The target is a CatB-related O-acetyltransferase from Vibrio.

Target sequence: MGKISIGRFVNIFGPGTIISSIKSNIYISDFVSIGQNVSIQDSNHRLDRVSTTFAARDIYGGSVMDDVTSKGDIIIEEDVWIGSNSVILSGVTVGRGAVIAAGSVVTKNVGKYEIVGGNPAKYIKNRFSDTTIERLETEQWWKWSKEKILSNQKFFLEKIE

Starting binder sequence: MKTLTFPHARLVFDADGTPEEIRAALRRVLRVSRDPDAPPPDPTVLRIPVRGTLFLTDDEIVATTRDGREIRVPYTDDDDD

Structure prediction before any mutation:
């Protein structure tokens, strides 16, 4: 049975957003922002039986666990922004600091600090230079205490490249 | 630091609720997270009636509605009312 885990400093916009775990886990890490009308669902209908229906649950009174498949956990790493109207498919990892453009269908893993978009989502660009990414990964600011975050306003509000 | 965990759950962010409805929904969300032995066989559906932002901090949930109202529920909130 799957679980949903949600970290700190996470924004989730309504309406329409659905986060649903049946078979595998969904991890939403710290500082993630999720737009409205986003679908994050770990499981699919089975495709390897006569019908795609939830026959075990709906016809035979059994468990939905027998009606679904999963490609693995969904992992949304720290500081990811998922744009509104996007879909994150089963088994996908979205790397730290990545951006999912609005209206995207994410079918494959997304690298750290990558911006992707479309259906299926494709790489567009990185958020920052390699030097900046290395600096942020060394700083590990997403692990800072609340007090350190509050006392470092300039770090968070200054523009960087 | 607090991580909220929802075993066998489905979080659904649907249309606007009143501040009272939002507070009640957020209290239910926290109650489910505190007791991870959710019933099988179907996911527990947690409806969160926020047209706006739900912001999870390290000690509270803050809902901000479209008209700018804030509803705050600490993770330690007493849910006996």
């Amino acid at each position: 049975m799957g679980k949903i885990s949600i970290g700190r400093f996470v924004n989730i916009f309504g309406p329409g957003t659905i986060i649903s775990s049946i078979k595998s886990n969904i991890y939403i890490s710290d500082f993630v922002s999720i737009g409205q009308n986003v679908s994050i669902q770990d499981s699919n209908h089975r495709l390897d039986r006569v019908s795609t229906t939830f026959a075990a649950r709906d016809i035979y009174g059994g468990s939905v666990m027998d009606d679904v498949t999963s490609k693995g956990d969904i992992i949304i790493e720290e500081d990811v922004w998922i744009g509104s109207n996007s879909v994150i498919l089963s088994g996908v990892t979205v790397g730290r600091g990545a951006v999912i453009a609005a209206g995207s269908v994410v079918t494959k893993n997304v690298g750290k600090y990558e911006i992707v978009g479309g259906n299926p989502a494709k790489y567009i660009k990185n958020r920052f230079s390699d030097t900046t990414i290395e600096r942020l990964e060394t700083e590990q600011w997403w692990k800072w205490s609340k007090e350190k975050i509050l006392s470092n306003q300039k770090f968070f509000l200054e523009k960087i490249e | 630091m607090k991580t909220l965990t929802f075993p066998h759950a489905r979080l659904v962010f649907d249309a606007d609720g009143t501040p009272e409805e939002i507070r009640a929904a957020l209290r239910r969300v926290l109650r489910v997270s505190r007791d991870p032995d959710a019933p099988p066989p179907d996911p527990t559906v947690l409806r969160i009636p926020v047209r706006g932002t739900l912001f999870l901090t390290d000690d509270e949930i803050v809902a901000t509605t479209r008209d700018g109202r804030e509803i705050r529920v600490p993770y330690t909130d007493d849910d006996d009312d």

All structures and binding outcomes described here are computed predictions rather than measurements.

The first variant carries H8N, at a binder loop histidine that rests on the target's Met1 and forms a backbone hydrogen bond with its Gly2. If this swap is introduced, predicted binding stays about the same. Asparagine keeps both contacts, which suggests that neither needs the imidazole ring. The starting design remains the parent, the best design so far, on which the next variant is built.

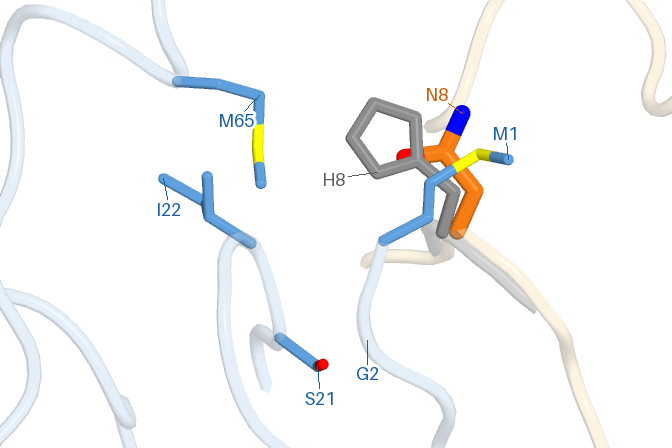
H8N near target Met1, Gly2, Ser21 and Ile22, with the old side chain gray, the new one orange and target residues blue. Each close-up shows one of several predicted models, with close polar atoms joined by dashes; a bond that most other predictions lack is treated as absent in the text.

The next swap, P43A, replaces a loop proline that only grazes the target's Ser21 and Ile22. The predicted outcome for binding is no change. Alanine still brushes Ser21, and binder His8 gains a hydrogen bond to the backbone of target Ile22, but these peripheral shifts seem to matter little.

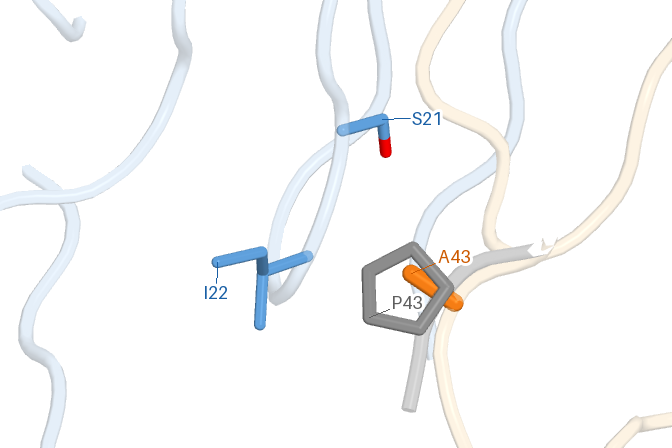
P43A beside target Ser21 and Ile22.

K2R/P41Y alters two binder loops, where Lys2 skims the target's Ile6, Gly7 and Arg8, and Pro41 has no lasting contact. Here the prediction is flat. Arginine keeps the same charge and marginal contacts, while tyrosine reaches target Ser63 to no evident benefit.

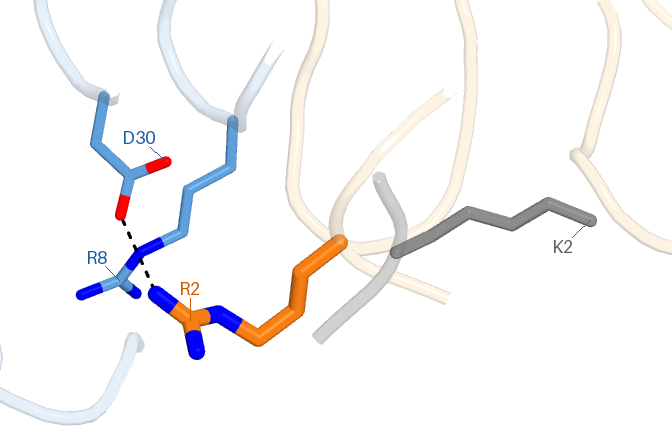
K2R with target Arg8 and Asp30.

L4D/L11Q changes the binder's first and second strands. Leu4 pairs through its backbone with target Ile6; Leu11 does so with target Ile19 and also lies against target Ile4. With both swaps in place, predicted binding is weaker than for the parent, and no reliable bound arrangement emerges. Polar side chains probably suit this isoleucine-rich surface poorly, though the effects of the two swaps cannot be separated.

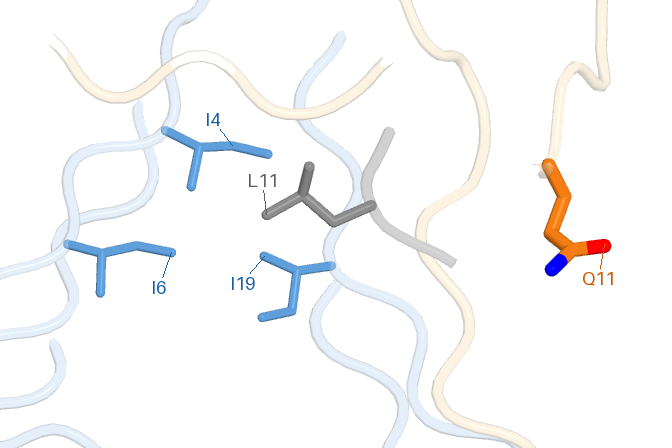
L11Q, overlaid on the parent's pose, with target Ile4, Ile6 and Ile19.

F13W enlarges a second-strand residue that contacts the target's Ile12 and Thr17 and hydrogen-bonds to the backbone of its Gly16 and Thr17. Once the swap is made, the modelled interaction is about as strong as in the parent. Tryptophan retains these contacts and extends to target Gly14 and Ile19, while binder Val12 meets target Ile18. The site apparently accommodates a larger ring without rewarding it.

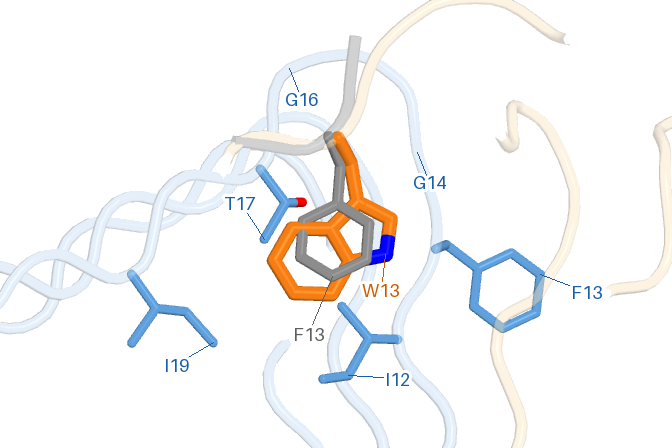
F13W among target Ile12, Phe13, Gly14, Gly16, Thr17 and Ile19.

In the binder's fourth strand, L54F replaces a leucine that both lies against target Ile12 and pairs with its backbone. If phenylalanine is introduced, expected binding holds level. Both contacts persist, so either hydrophobic side chain seems adequate.

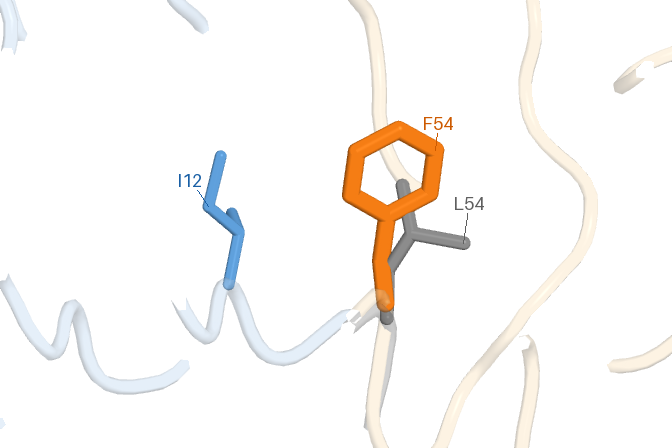
L54F next to target Ile12.

F13Y adds a hydroxyl to the binder ring that sits on the target's Ile12 and Thr17. The predicted result is essentially no change. Tyrosine keeps the backbone bonds and also touches target Gly14; elsewhere, binder His8 gains contact with target Ile22 and binder Leu11 loses target Ile4. These shifts may offset one another, and the starting design is still the parent.

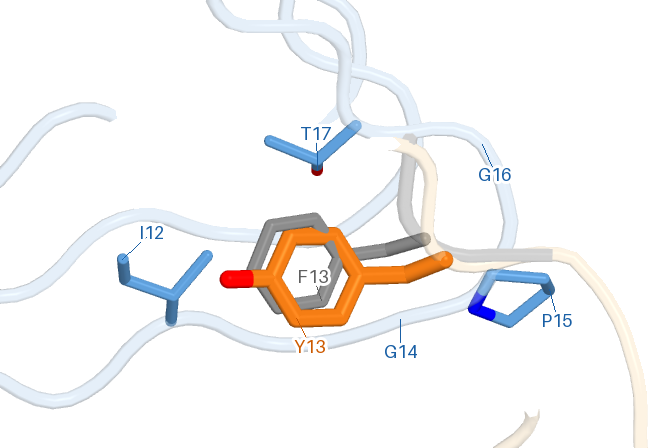
F13Y with target Ile12, Gly14, Pro15, Gly16 and Thr17.

V50L/L56F combines a loop swap with one in the fourth strand. Binder Val50 lies just within reach of the target's Gly14 and Pro15, while Leu56 contacts target Ile6 and bonds to the backbone of target Phe9 and Val10. Here, predicted binding is up. Leu50 remains marginal, but Phe56 now spans the target's Ile6, Val10 and Ile12. Binder Val12 gains target Ile18 and binder Phe13 gains target Gly14 and Pro15, although binder Asp58 stops packing against target Phe9 and Lys146. Better filling of a hydrophobic patch by the ring is a plausible explanation, but neither swap is tested alone. This variant becomes the parent.

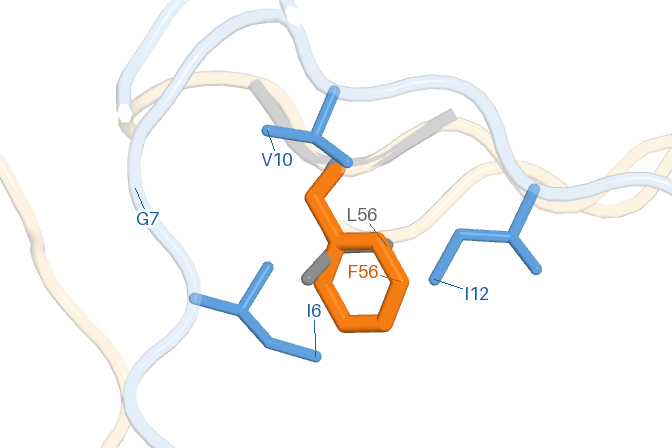
L56F with target Ile6, Gly7, Val10 and Ile12.

R10Y/G52D replaces binder Arg10, which rests on and hydrogen-bonds to target Ser20, and Gly52, which pairs with the backbone of target Gly14. With these swaps in place, modelled binding is about the same as for the parent. Tyrosine gives up the hydrogen bond but covers target Ser20 and Ile22, perhaps an even trade, and aspartate keeps the backbone pairing.

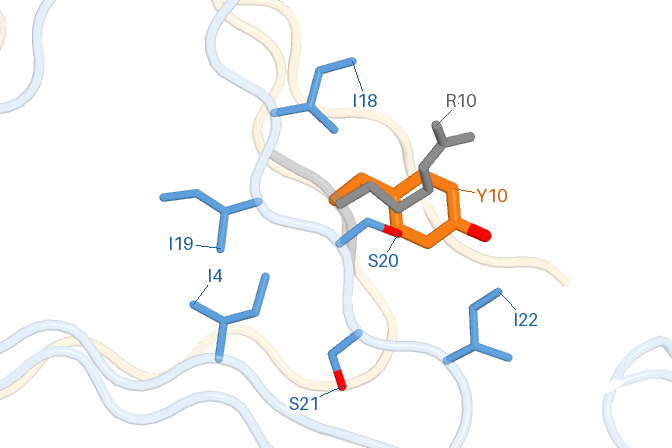
R10Y near target Ile4, Ile19, Ser20, Ser21 and Ile22.

L4Y returns to the first-strand leucine whose backbone bonds to target Ile6. Once it is made, the predicted interaction is strengthened. Tyrosine keeps that bond and adds no contact of its own. Farther away, binder Asp58 exchanges a salt bridge with target Lys146 for one with target Arg8, against which it previously only packed. The contacts do not clearly explain the gain, although tyrosine's preference for β-strands may help steady the pairing. The swap is carried forward.

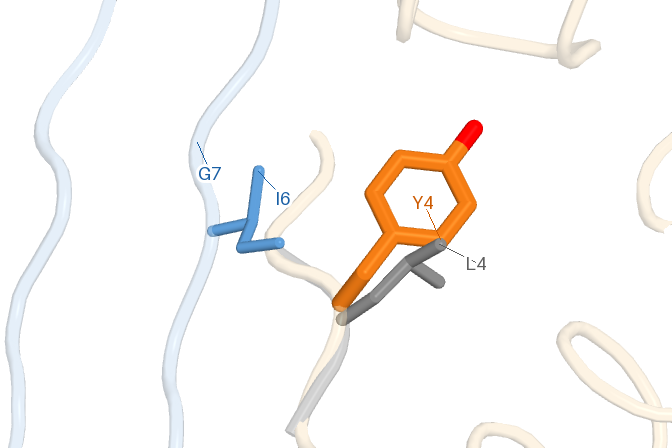
L4Y beside target Ile6 and Gly7.

L46Y/D58E changes Leu46, a third-strand residue with no persistent target contact, and the loop residue Asp58, which forms the salt bridge with target Arg8 and touches target Phe9 and Lys146. If the pair is introduced, predicted binding weakens. Tyr46 stays clear of the target, and Glu58 keeps the salt bridge and packs against Arg8 and Lys146, but no longer Phe9. These small changes leave the decline unexplained; the tyrosine might disturb the binder's own fold.

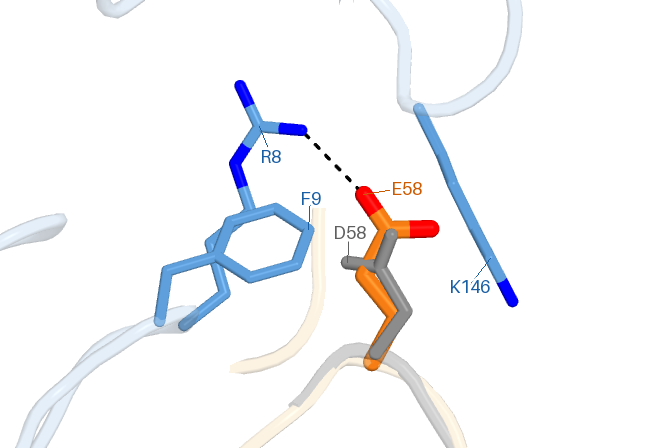
D58E with target Arg8, Phe9 and Lys146.

L54M/F55M alters neighbors in the fourth strand, where Leu54 pairs with target Ile12 and Phe55 covers the target's Phe9, Val10 and Asn11. The computed outcome is a decline in binding. Met54 keeps its backbone bond, but Met55 reaches only Asn11. A flexible chain probably substitutes poorly for the flat ring, although the swap at position 54 may contribute.

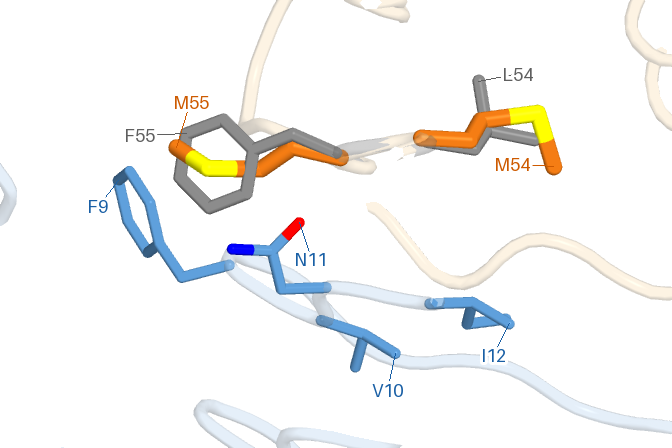
L54M/F55M with target Phe9, Val10, Asn11 and Ile12.

R10L/L54Y replaces the binder arginine that bonds to target Ser20 and the leucine paired with target Ile12. Here, predicted binding is sharply down, and the binder finds no dependable pose. The earlier tolerance of Tyr10 argues against the lost hydrogen bond as the sole cause. Since Phe54 is also tolerated in an earlier parent, burial of the tyrosine hydroxyl is a possible but unconfirmed explanation.

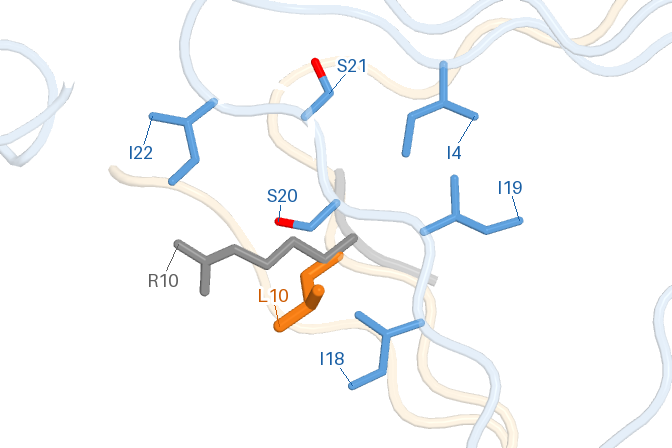
R10L near target Ile4, Ile19, Ser20, Ser21 and Ile22.

F13Y/F55Y adds hydroxyls to two binder rings: Phe13, now against the target's Ile12, Gly14, Pro15 and Thr17, and Phe55, over its Phe9, Val10 and Asn11. With both in place, expected binding is far weaker than for the parent, and the binder cannot be placed with confidence. Because F13Y alone is neutral in the starting design, suspicion falls on F55Y or the combination, though the parent has since changed.

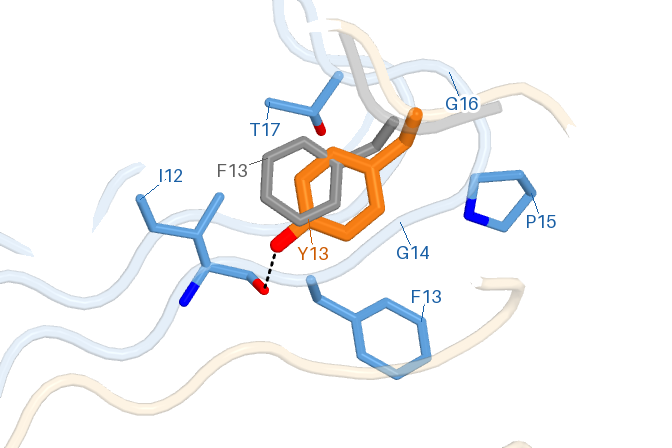
F13Y with target Ile12, Phe13, Gly14, Pro15, Gly16 and Thr17.

R10K/R51V replaces two binder arginines, Arg10 at target Ser20 and the loop residue Arg51 against target Pro15. Once these swaps are made, the predicted interaction is preserved. Lysine still touches Ser20 without the hydrogen bond, and valine still touches Pro15, so neither guanidinium group appears essential. The parent is retained.

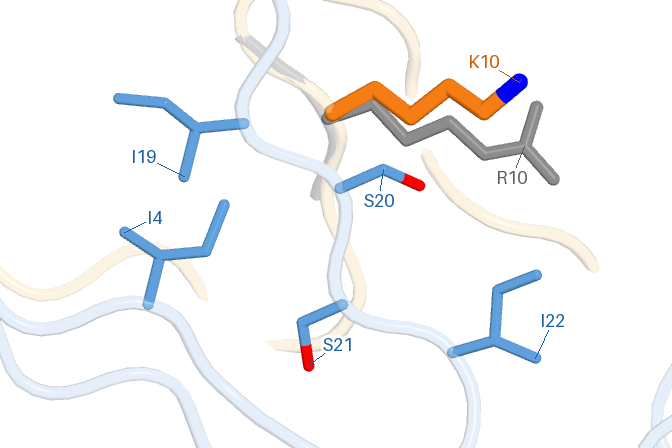
R10K near target Ile4, Ile19, Ser20, Ser21 and Ile22.

F6L/D58E shrinks binder Phe6, which contacts the target's Ile4 and Ile6 and pairs with the backbone of Ile4, and lengthens Asp58, which sits by target Arg8, Phe9 and Lys146. If the two are introduced, predicted binding improves. Leu6 keeps only the backbone bond, while binder Leu11 gains packing on target Ile19. Glu58 makes the same contacts as in the weaker L46Y/D58E variant, so the accompanying swap probably matters. A smaller residue at position 6 may let neighboring side chains settle better. This variant becomes the parent.

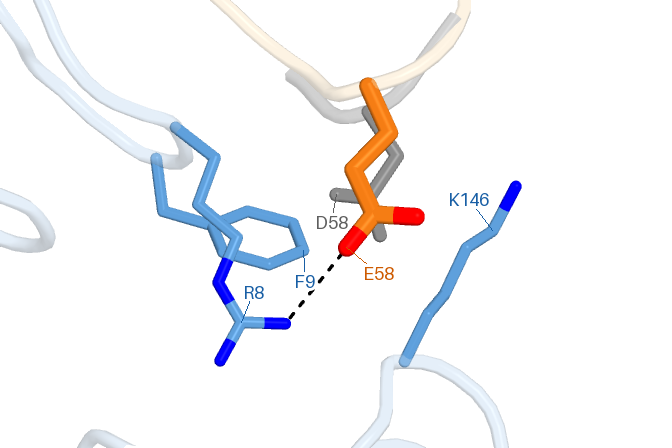
D58E among target Arg8, Phe9 and Lys146.

L6I/A9L changes two binder strand residues that bond through their backbones, Leu6 to target Ile4 and Ala9 to target Ser21. The predicted outcome is a large decline in binding. Both bonds survive and binder Glu58 gains target Phe9, but binder Phe56 loses target Ile12. Branching close to the backbone at position 6, or added bulk at position 9, may disturb the packing, though the contacts hardly account for so large a loss.

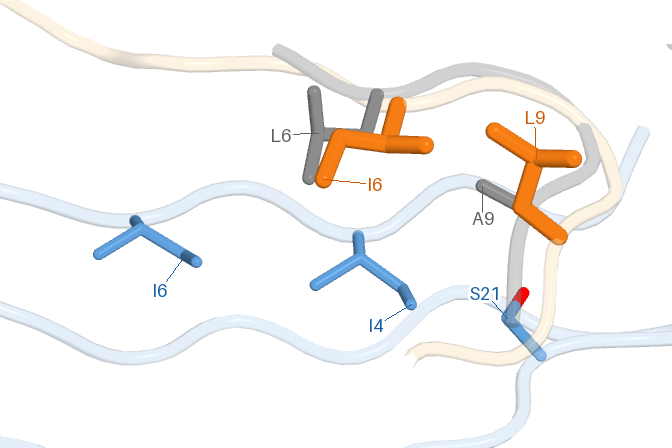
L6I/A9L with target Ile4, Ile6 and Ser21.

The best design overall therefore carries L4Y/F6L/V50L/L56F/D58E. It has a confidently modelled interface and is predicted to bind far better than the starting design.

Final binder sequence: MKTYTLPHARLVFDADGTPEEIRAALRRVLRVSRDPDAPPPDPTVLRIPLRGTLFFTEDEIVATTRDGREIRVPYTDDDDD

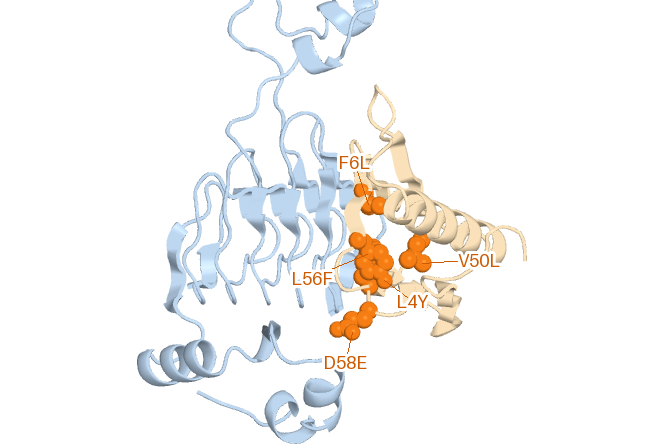
The final complex, with the target pale blue, the binder pale orange and side chains that differ from the start as orange spheres.

For this target, the predictions favor a binder that pairs its strands with the target's N-terminal segment, from Gly2 to Ser21. Binder positions 2, 4, 6, 8, 9, 11, 13, 52, 54 and 56 supply the backbone hydrogen bonds. Around that framework, the preferred side chains are largely hydrophobic: Phe56 over target Ile6, Val10 and Ile12, Phe55 over target Phe9 to Asn11, an aromatic ring at 13 beside target Ile12 and Thr17, and Leu11 against target Ile19. Tyrosine is favored at 4, leucine at 6 in the company of Glu58, and leucine or phenylalanine at 54. Acidic residues at 58 and 59 complement the target's Arg8 and Lys146, while loop positions such as 2, 41, 43 and 51 appear permissive.

The predictions disfavor polar residues at 4 and 11, methionine or tyrosine at 54 and 55, and isoleucine at 6 with leucine at 9. Leu10 and Tyr46 also appear only in variants predicted to bind less well. Each of these cautions comes from a paired swap, so it applies most firmly to the combination tested.